The target is a KOW domain-containing protein from Clostridia, and the sequence used here may be a single domain of it. The binder is a nanobody, a small single-domain antibody whose loops CDR1, CDR2 and CDR3 do most of the recognising. Residues are numbered straight along each chain as shown, not by an antibody scheme.

Target sequence: MLRRGTVVVSLKGHDQGTLMCVLGVNEKAVLVCDGRERKLSKPKSKNPKHIRPLDRYLSEEQLRTDKQIRKALKLIAEE

Starting nanobody: QVQLVESGGGLVQPGRSLRLSCAASGYTFVSPRMAWYRQAPGKQRELVASIRLSGRTDYADSVKGRFTISRDNGKNTVYLQMNSLKPEDTAVYYCNVGYPDYWGQGTQVTVSS

Predicted complex (target, then binder):
Amino acid sequence: MLRRGTVVVSLKGHDQGTLMCVLGVNEKAVLVCDGRERKLSKPKSKNPKHIRPLDRYLSEEQLRTDKQIRKALKLIAEE
Amino acid sequence: QVQLVESGGGLVQPGRSLRLSCAASGYTFVSPRMAWYRQAPGKQRELVASIRLSGRTDYADSVKGRFTISRDNGKNTVYLQMNSLKPEDTAVYYCNVGYPDYWGQGTQVTVSS
Repeated sequence: MLRRGTVVVSLKGHDQGTLMCVLGVNEKAVLVCDGRERKLSKPKSKNPKHIRPLDRYLSEEQLRTDKQIRKALKLIAEE
Repeated sequence: QVQLVESGGGLVQPGRSLRLSCAASGYTFVSPRMAWYRQAPGKQRELVASIRLSGRTDYADSVKGRFTISRDNGKNTVYLQMNSLKPEDTAVYYCNVGYPDYWGQGTQVTVSS
């Protein structure tokens, strides 16, 4: 189940193939950000069918700033 | 539970091409790293190619310019396009994903006249 901190990859759209993290989940949408185009202050709403999770999670400390999010996601993308 | 299933192996003549596929079942996560390894009789298993989510790829020197690894995150599948096959490429080819580490059962590739 998707939750705050879950790392996901985009399956559709202009951001296809990029990593993002989940900030929150509601009934039909997942709020995501990447600390780049989609910053903490302006997260994007994604359809759950358009993302796929990794078995990786960002801690609350890593979610504090856009810079920390970018760094964490870059490291995961290069593993 | 989790299974990686390779397909596309077979017997081909030198100079021909094969395309290997590996799909995961029982596992819904996208892995940061996917790879192909091979093992010829009497030899140790060796890395052939790997690909990361960043798009970075690595190849064994013996296959550079002839083999291409790719992945489809929507299908949770990794591919190996093998061109200009040589008898030295004869081996069992294994699919591998990392974090967590899973291995397929392998598919035989035989290159012989």

Every structure and every shift in binding described here was computed; none was measured.

In the starting model, CDR1 lies along a target strand and the loop after it. The binder's Phe29 rests against target Pro53, Leu54 and Asp55. Its neighbour Val30 sits against target Val9, Arg52 and Leu54 and shares a backbone-to-backbone hydrogen bond with Pro53. CDR2 meets the tail end of the target chain, where Ala77, Glu78 and Glu79 lie. There the binder's Arg52, Ser54 and Arg56 all engage Glu78, while Leu53 sits against target Leu19 and Leu54. CDR3 adds Tyr99, which leans on Glu79. From the framework, the backbones of Asn73 and Gly74 hydrogen-bond to target Arg52, as does the backbone of Thr28 in CDR1.

Each variant below is compared with the parent sequence, meaning the best design so far.

### V30W with R33K

Q: Two CDR1 mutations are made together. Val30 touches target Val9, Arg52 and Leu54 and pairs by backbone with Pro53; Arg33 rests on target Glu79. How does the variant bind compared with the parent sequence?

A: It is predicted to bind far more weakly, so the parent sequence stays. The model finds no pose it can trust, which leaves no new contacts to read. Tryptophan is much larger than valine and may not fit, but the pair was tested together and the blame cannot be divided.

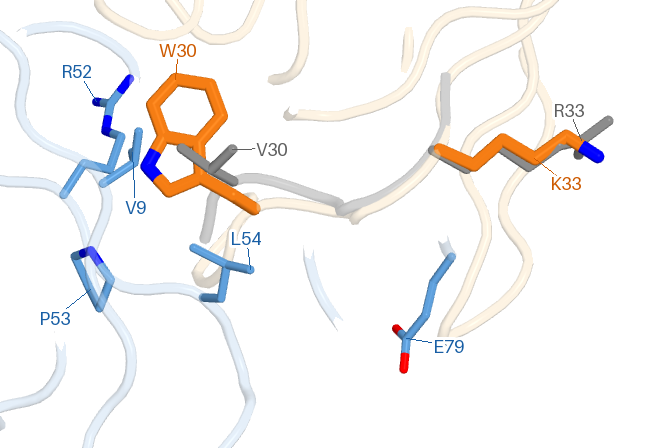
V30W and R33K laid onto the earlier design's pose, with target Val9, Arg52, Pro53, Leu54 and Glu79; the old side chains are gray, the new ones orange and the target's residues blue. These views use one predicted model apiece and draw its polar contacts as dashes; a bond that most other predictions lack is treated as absent in the text.

### S54D

Q: Ser54 in CDR2 hydrogen-bonds with target Ala77 through both backbone and side chain, and its side chain also hydrogen-bonds to Glu78. How does S54D alter the way the binder recognises the target?

A: Recognition is predicted to worsen by a large margin, and the parent sequence is kept. No reliable pose emerges. A likely reason is charge: aspartate is negative, and so is the neighbouring Glu78.

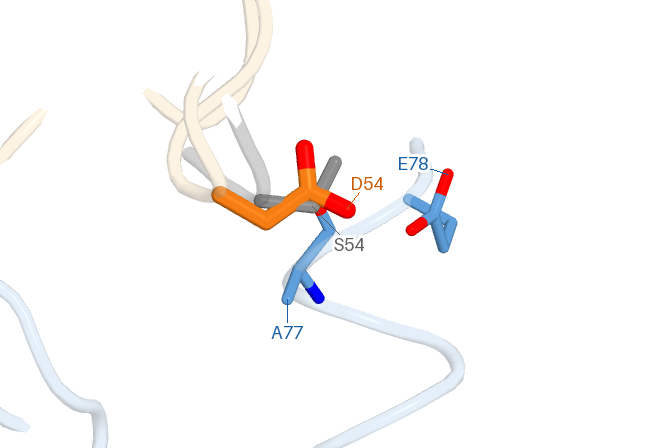
S54D laid onto the earlier design's pose, with target Ala77 and Glu78.

### V30N

Q: Val30 is mutated again, this time alone and to a polar residue. The valine sits against target Val9, Arg52 and Leu54, with its backbone paired to Pro53. If V30N were made, would binding suffer?

A: Yes, the prediction is that binding would suffer badly. The parent sequence is unchanged. The modelled complex is too uncertain to give contacts, but polar asparagine is probably a poor partner for greasy Val9 and Leu54.

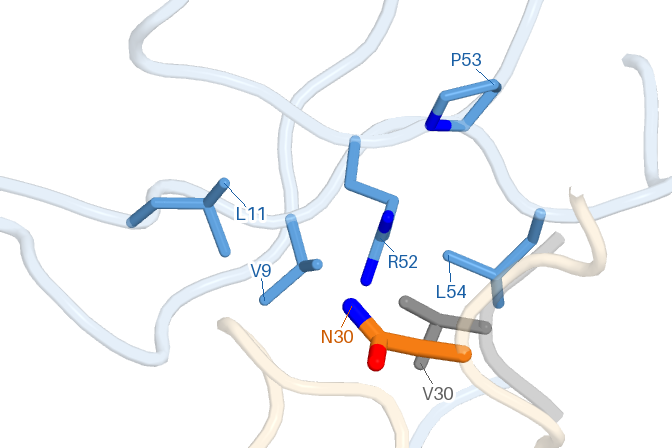
V30N laid onto the earlier design's pose, with target Val9, Leu11, Arg52, Pro53 and Leu54.

### F29K

Q: Phe29 in CDR1 lies against target Pro53, Leu54 and Asp55. Which direction does binding move with F29K?

A: Nowhere much; it is predicted to stay about flat, and the mutation is not carried forward. Lys29 keeps the same neighbours and adds a salt bridge with target Asp55 and a hydrogen bond to Tyr57. These polar contacts may roughly make up for the lost aromatic ring.

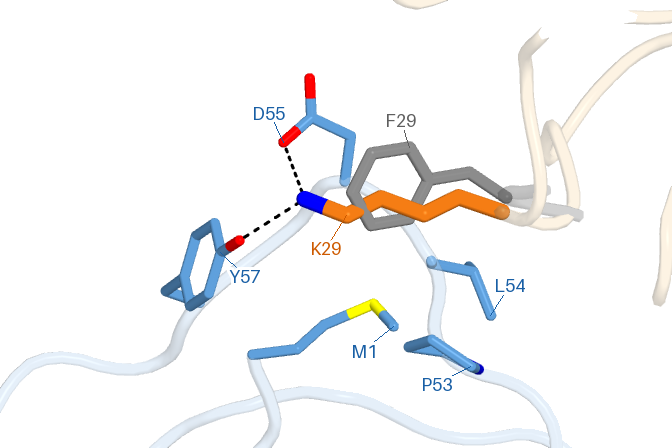
F29K with target Met1, Pro53, Leu54, Asp55 and Tyr57.

### L53F

Q: Leu53 in CDR2 sits against target Leu19 and Leu54, and its backbone pairs with that of Ala77. How does the L53F variant bind compared with the parent sequence?

A: Far more weakly, according to the prediction, so Leu53 remains. The model does not settle on a dependable arrangement. Phenylalanine is also greasy, so bulk is the likelier problem than polarity.

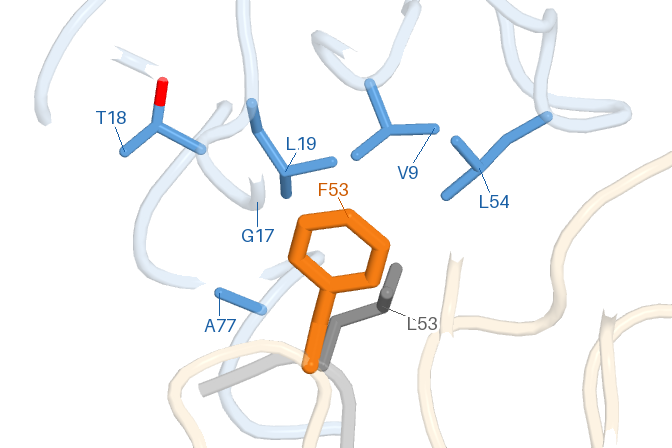
L53F with target Val9, Gly17, Thr18, Leu19, Leu54 and Ala77.

### V30K

Q: Val30, still the parent residue, touches target Val9, Arg52 and Leu54 and pairs by backbone with Pro53. How does V30K alter the way the binder recognises the target?

A: Recognition is expected to worsen greatly, and the parent sequence stands. Again there is no pose worth interpreting. Lysine would bring a positive charge close to target Arg52, which is also positive, and that may be part of the trouble.

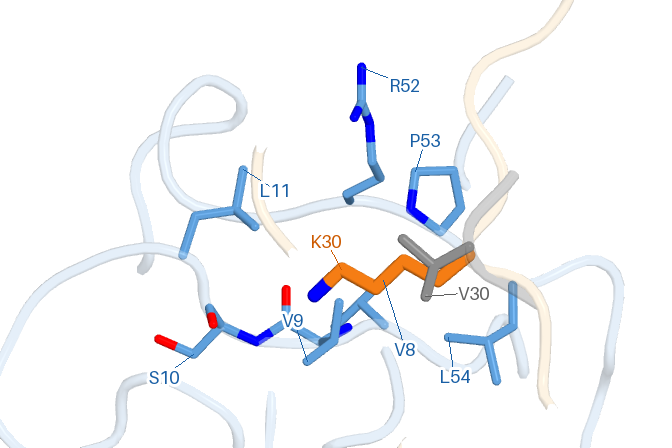
V30K laid onto the earlier design's pose, with target Val8, Val9, Ser10, Leu11, Arg52, Pro53 and Leu54.

### F29R

Q: Phe29, resting on target Pro53, Leu54 and Asp55, is exchanged for the other long, positive residue. If F29R were made, would binding suffer?

A: No, it is predicted to hold about steady, and Phe29 stays in the parent sequence. Arg29 keeps the old neighbours, and its side chain hydrogen-bonds to the backbone of target Leu54 and to Tyr57. As with lysine, new polar contacts may offset the loss of the ring.

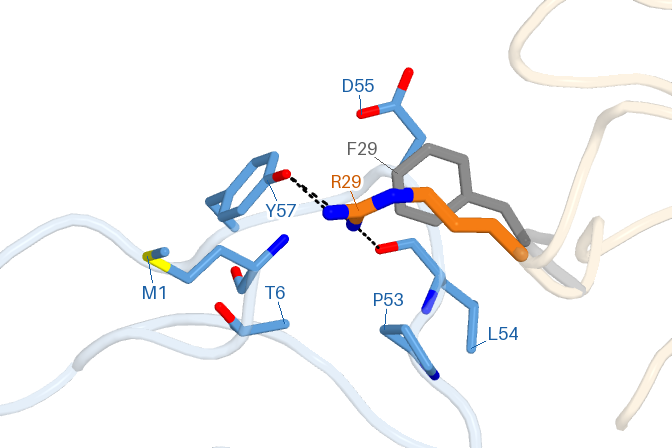
F29R with target Met1, Thr6, Pro53, Leu54, Asp55 and Tyr57.

### R56H

Q: The binder's Arg56, in CDR2, forms a salt bridge with target Glu78. Which direction does binding move with R56H?

A: Downward, and steeply, in the prediction; the parent sequence is retained. The model offers no firm pose. Histidine is shorter than arginine and mostly uncharged at neutral pH, so it may fail to replace the salt bridge.

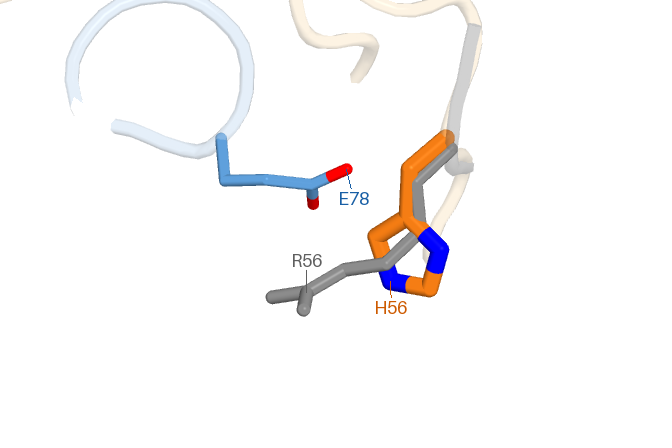
R56H laid onto the earlier design's pose, with target Glu78.

### R56N

Q: The same arginine, with its salt bridge to target Glu78, is now replaced by a short, neutral side chain. How does the R56N variant bind compared with the parent sequence?

A: It is predicted to bind more weakly, though the drop is less severe than with histidine. The parent sequence is kept. Asn56 only grazes Glu78, which fits the loss of a long, positively charged side chain.

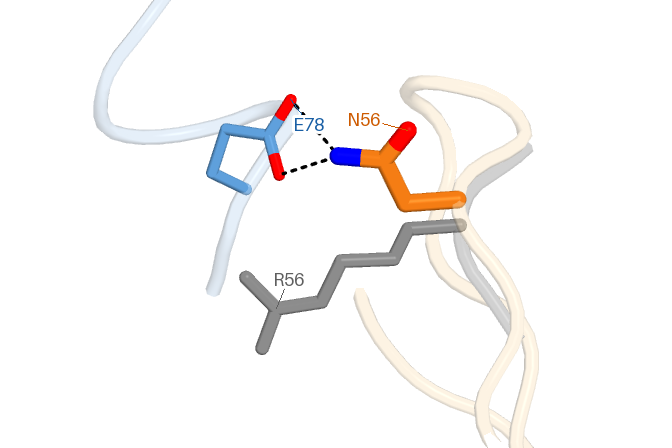
R56N with target Glu78.

### Y99R

Q: Tyr99 in CDR3 leans on target Glu79. How does Y99R alter the way the binder recognises the target?

A: Recognition is predicted to improve plainly, and Y99R joins the parent sequence. The binder's Pro32 now touches Glu79 as well. Arg99 lies near target Arg56, a like charge that should count against it. Its positive charge may suit the acidic end of the target, but the modelled contacts do not fully explain the gain.

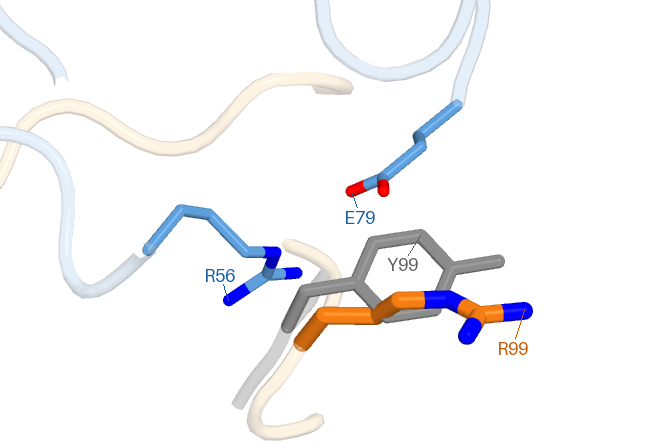
Y99R with target Arg56 and Glu79.

### R56K

Q: In the parent sequence, now carrying Y99R, the binder's Arg56 makes only slight contact with target Glu78. If R56K were made, would binding suffer?

A: Yes, it is predicted to suffer, and Arg56 stays. Lys56 holds no lasting contact with the target, and the binder's Ser54 loses its hydrogen bond to Glu78. Lysine keeps the positive charge, so charge alone does not seem to be enough here.

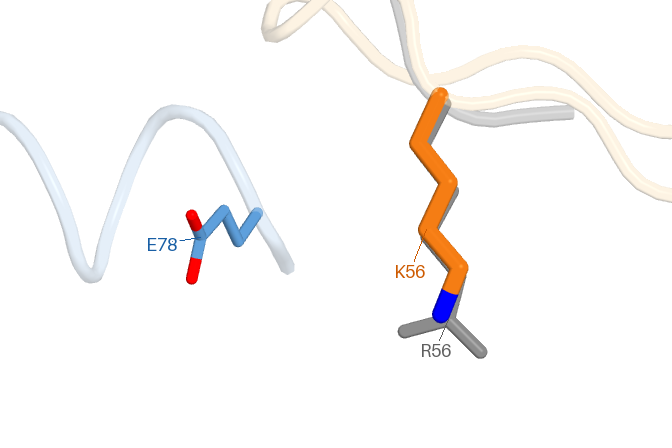
R56K with target Glu78.

### V30I with R33E

Q: Two CDR1 mutations come together. Val30 touches target Val9, Arg52 and Leu54 and pairs by backbone with Pro53, while Arg33 just reaches Glu79. Which direction does binding move?

A: Sharply downward, by prediction, and neither mutation is carried forward. The model gives no pose to rely on. Glu33 would place a negative charge near the negative Glu79, a plausible cause, but the test does not separate it from V30I.

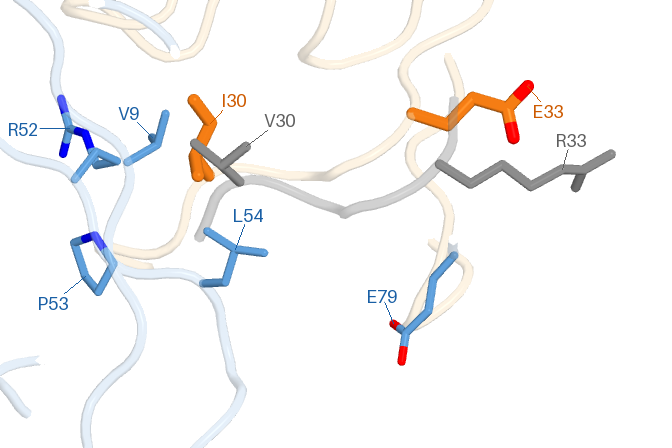
V30I and R33E with target Val9, Arg52, Pro53, Leu54 and Glu79.

### L53F, on the Y99R parent

Q: This mutation returns on the newer parent sequence, where Leu53 sits against target Leu54. How does the variant bind compared with that parent?

A: More weakly, the prediction says, so leucine is kept. This time a pose can be read. Phe53 reaches target Val9, Leu19 and Ala77 and pairs by backbone with Ala77, while the binder's Gly74 loses its backbone hydrogen bond to target Arg52. The new contacts look favourable, so they do not explain the decline.

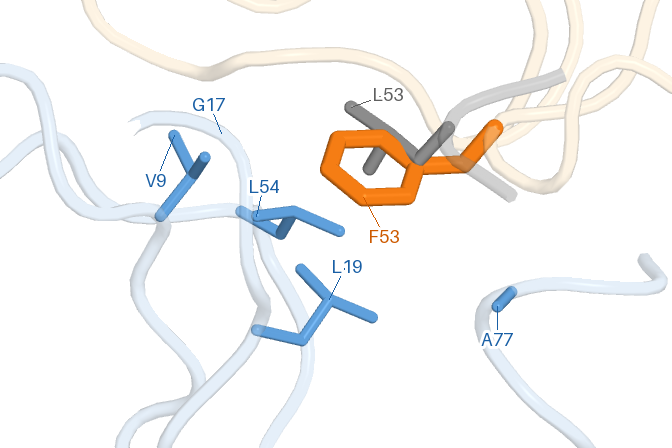
L53F with target Val9, Gly17, Leu19, Leu54 and Ala77.

### F29K with G98N

Q: Phe29 rests on target Pro53, Leu54 and Asp55; Gly98 in CDR3 has no lasting contact with the target. How do the two mutations together alter recognition?

A: Recognition is predicted to improve by a large margin, and both mutations join Y99R in the parent sequence. Lys29 forms a salt bridge with target Asp55 and a hydrogen bond to Tyr57. The side chain of Asn98 hydrogen-bonds to the backbone of Glu79. The binder's Arg56 regains its salt bridge with Glu78, though the binder's Arg52 loses its hydrogen bond to the backbone of Glu79. The added polar and charged contacts probably help. F29K alone made little difference on the starting design, but G98N was never tested alone, so the credit stays shared.

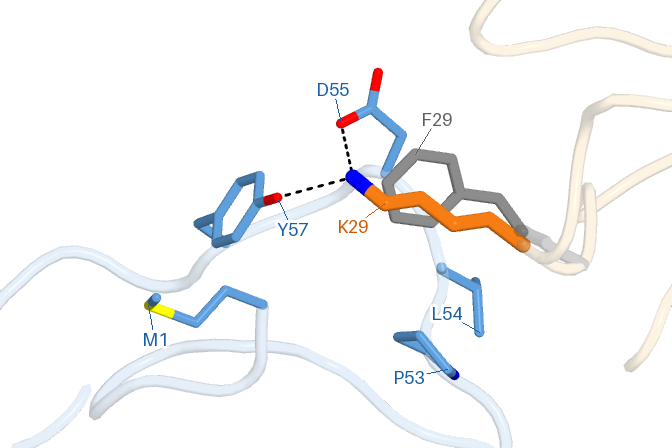
F29K with target Met1, Pro53, Leu54, Asp55 and Tyr57.

### S54T with R99E

Q: Ser54 pairs by backbone with target Ala77 and hydrogen-bonds to Glu78. Arg99 forms a salt bridge with Glu79, despite lying near target Arg56. If both were mutated, would binding suffer?

A: Yes, severely, by prediction, and the parent sequence is unchanged. The model cannot place the variant with confidence. Glu99 would turn an attraction to Glu79 into a repulsion, a likely contributor, but S54T changed too and its share is unknown.

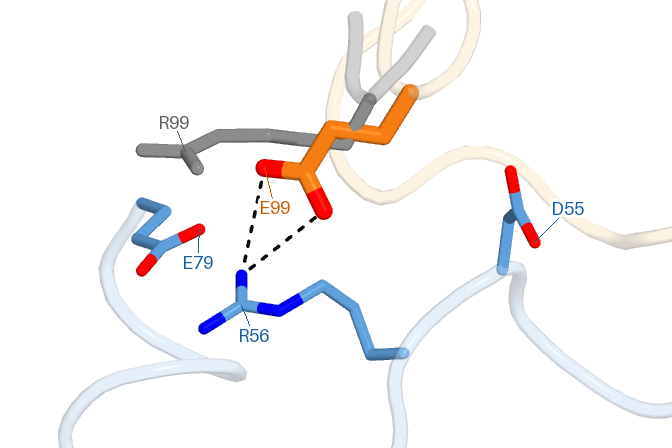
R99E with target Asp55, Arg56 and Glu79.

### R33F with P100K

Q: Arg33 in CDR1 has a slight contact with target Glu79, and Pro100 in CDR3 a slight one with Asp55. Which direction does binding move when both are mutated?

A: Far downward, in the prediction, so both original residues stay. Phe33 still only brushes Glu79, and Lys100 finds no stable partner. The binder's Arg52 gains a hydrogen bond to the backbone of Glu79. Against that, Arg56 loses its salt bridge with Glu78, Asn98 its hydrogen bond to Glu79, and Asn73 its backbone hydrogen bond to target Arg52. Removing the positive charge at 33 may matter, but the two mutations cannot be told apart.

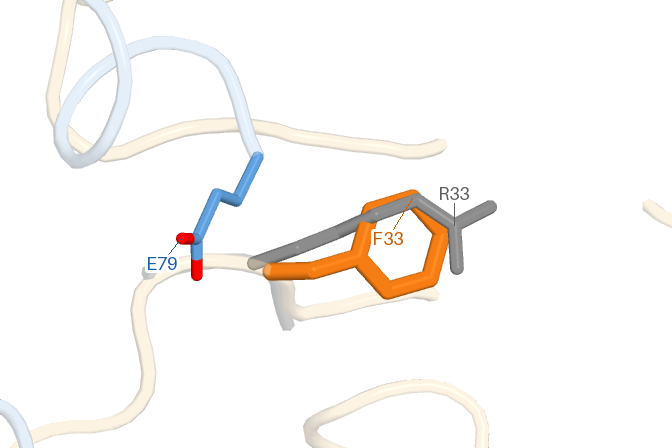
R33F with target Glu79.

### S54R

Q: Ser54 pairs by backbone with target Ala77, lies against Ala77 and Glu78, and hydrogen-bonds to Glu78. How does the S54R variant bind compared with the parent sequence?

A: Far more weakly, as modelled, and serine is kept. Arg54 lies against target Gly17 and Thr18 instead, giving up all of serine's contacts. The binder's Val30 and Leu53 both leave target Leu54, with Leu53 moving to Leu19. Arg56 loses its salt bridge with Glu78, while Arg99 now rests against Glu79. Arginine is probably too large for the place that small serine fills.

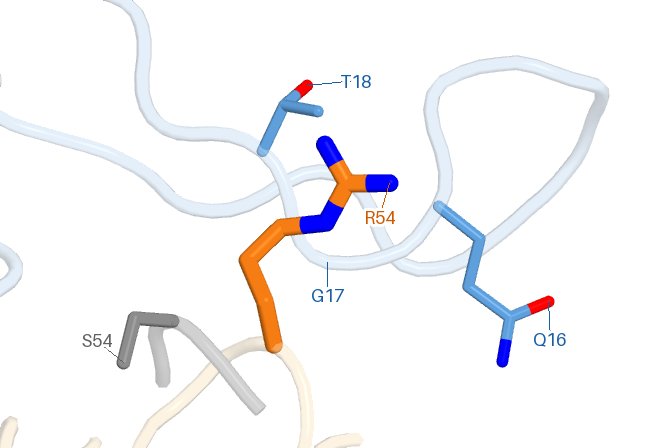
S54R with the old binder laid onto the new pose, and target Gln16, Gly17 and Thr18.

### R99G

Q: Arg99 forms a salt bridge with target Glu79 and sits near the like charge of target Arg56. How does R99G alter the way the binder recognises the target?

A: Recognition is predicted to worsen, and Arg99 stays. Gly99 merely skims target Asp55 and Arg56. The binder's Arg33, Arg52 and Ser54 pick up contacts at the target's tail end, but the Arg56 salt bridge with Glu78 is lost, along with the hydrogen bonds from Asn98 to Glu79 and from Asn73 to target Arg52. Glycine has no side chain to answer the charge of Glu79, which likely costs more than the gains return.

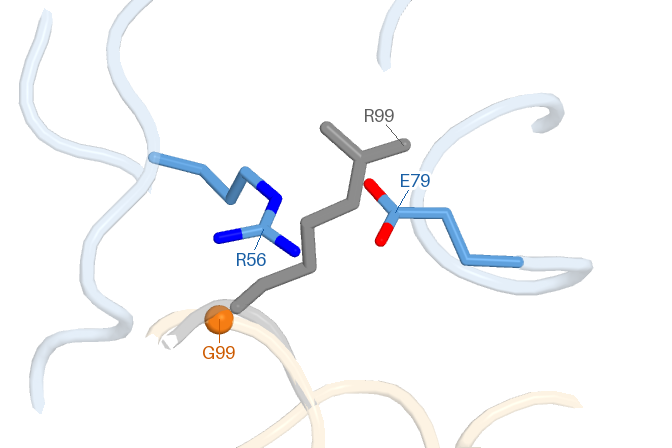
R99G with target Arg56 and Glu79.

### T28L with R99W

Q: The backbone of Thr28 hydrogen-bonds to target Arg52, and Arg99 forms a salt bridge with Glu79 near target Arg56. If both were mutated, would binding suffer?

A: Yes, by a large margin in the prediction, and neither mutation is adopted. Leu28 keeps the backbone hydrogen bond. Trp99 lies against target Arg56 and hydrogen-bonds to Glu79, and the binder's Asn76 now touches target Arg52, though Asn73 loses its hydrogen bond there. Losing the positive charge at 99 may hurt, but the contacts do not account for so large a fall, and the two mutations are not separated.

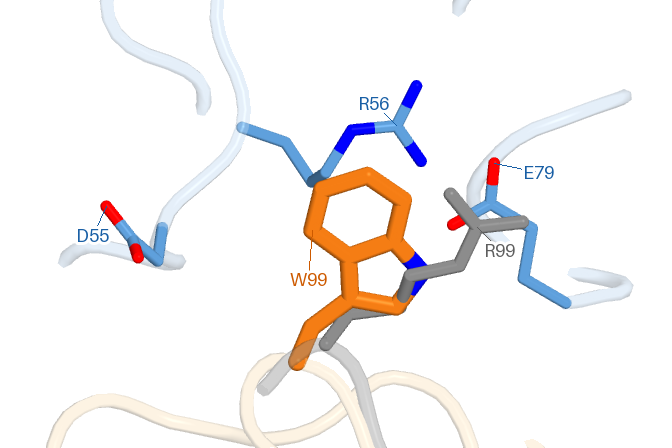
R99W with target Asp55, Arg56 and Glu79.

### The final design

The best design is therefore the starting nanobody carrying F29K, G98N and Y99R. It is predicted to bind far better than the start, with a confidently modelled interface.

Final nanobody: QVQLVESGGGLVQPGRSLRLSCAASGYTKVSPRMAWYRQAPGKQRELVASIRLSGRTDYADSVKGRFTISRDNGKNTVYLQMNSLKPEDTAVYYCNVNRPDYWGQGTQVTVSS

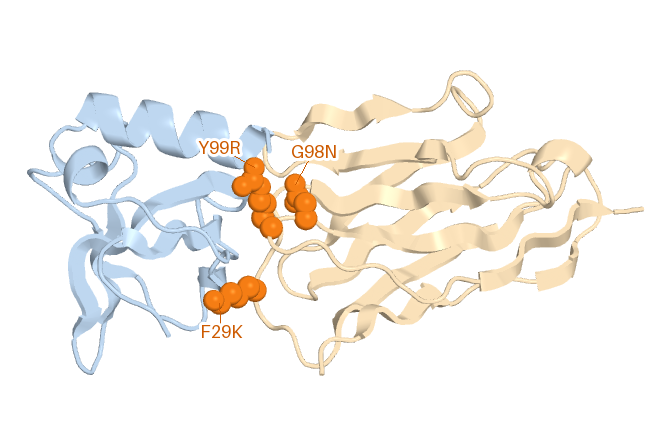
The whole final complex, with the target pale blue, the binder pale orange, and the side chains that differ from the start shown as orange spheres.

### What this target wants from a binder

The predictions favor positive side chains facing the acidic end of the target. At position 56, arginine is preferred to histidine, asparagine and even lysine, so its particular shape seems to matter as well as its charge. At 99, arginine is preferred to tyrosine and glycine; glutamate and tryptophan also fared badly, though each came with a second mutation. Arg33 is best left alone, but every change there was paired with another.

Position 54 favors a small, neutral serine: aspartate and arginine both fail clearly, and threonine was tried only alongside R99E. Position 30 favors valine against the greasy patch of target Val9 and Leu54. Asparagine and lysine fail there alone, while tryptophan and isoleucine fail only in company. Position 53 favors leucine over phenylalanine on both parents tested.

Position 29 is more tolerant. Lysine or arginine does about as well as phenylalanine on the starting design, and lysine belongs to the best one, where it meets target Asp55 and Tyr57. Asn98 looks useful for its hydrogen bond to Glu79, but its own share of the gain is unproven.

What to avoid, then, is negative charge near Glu78 and Glu79, bulk at 54, and polar side chains at 30. A last caution is that new contacts do not guarantee a gain: L53F on the newer parent made several and was still predicted to bind more weakly.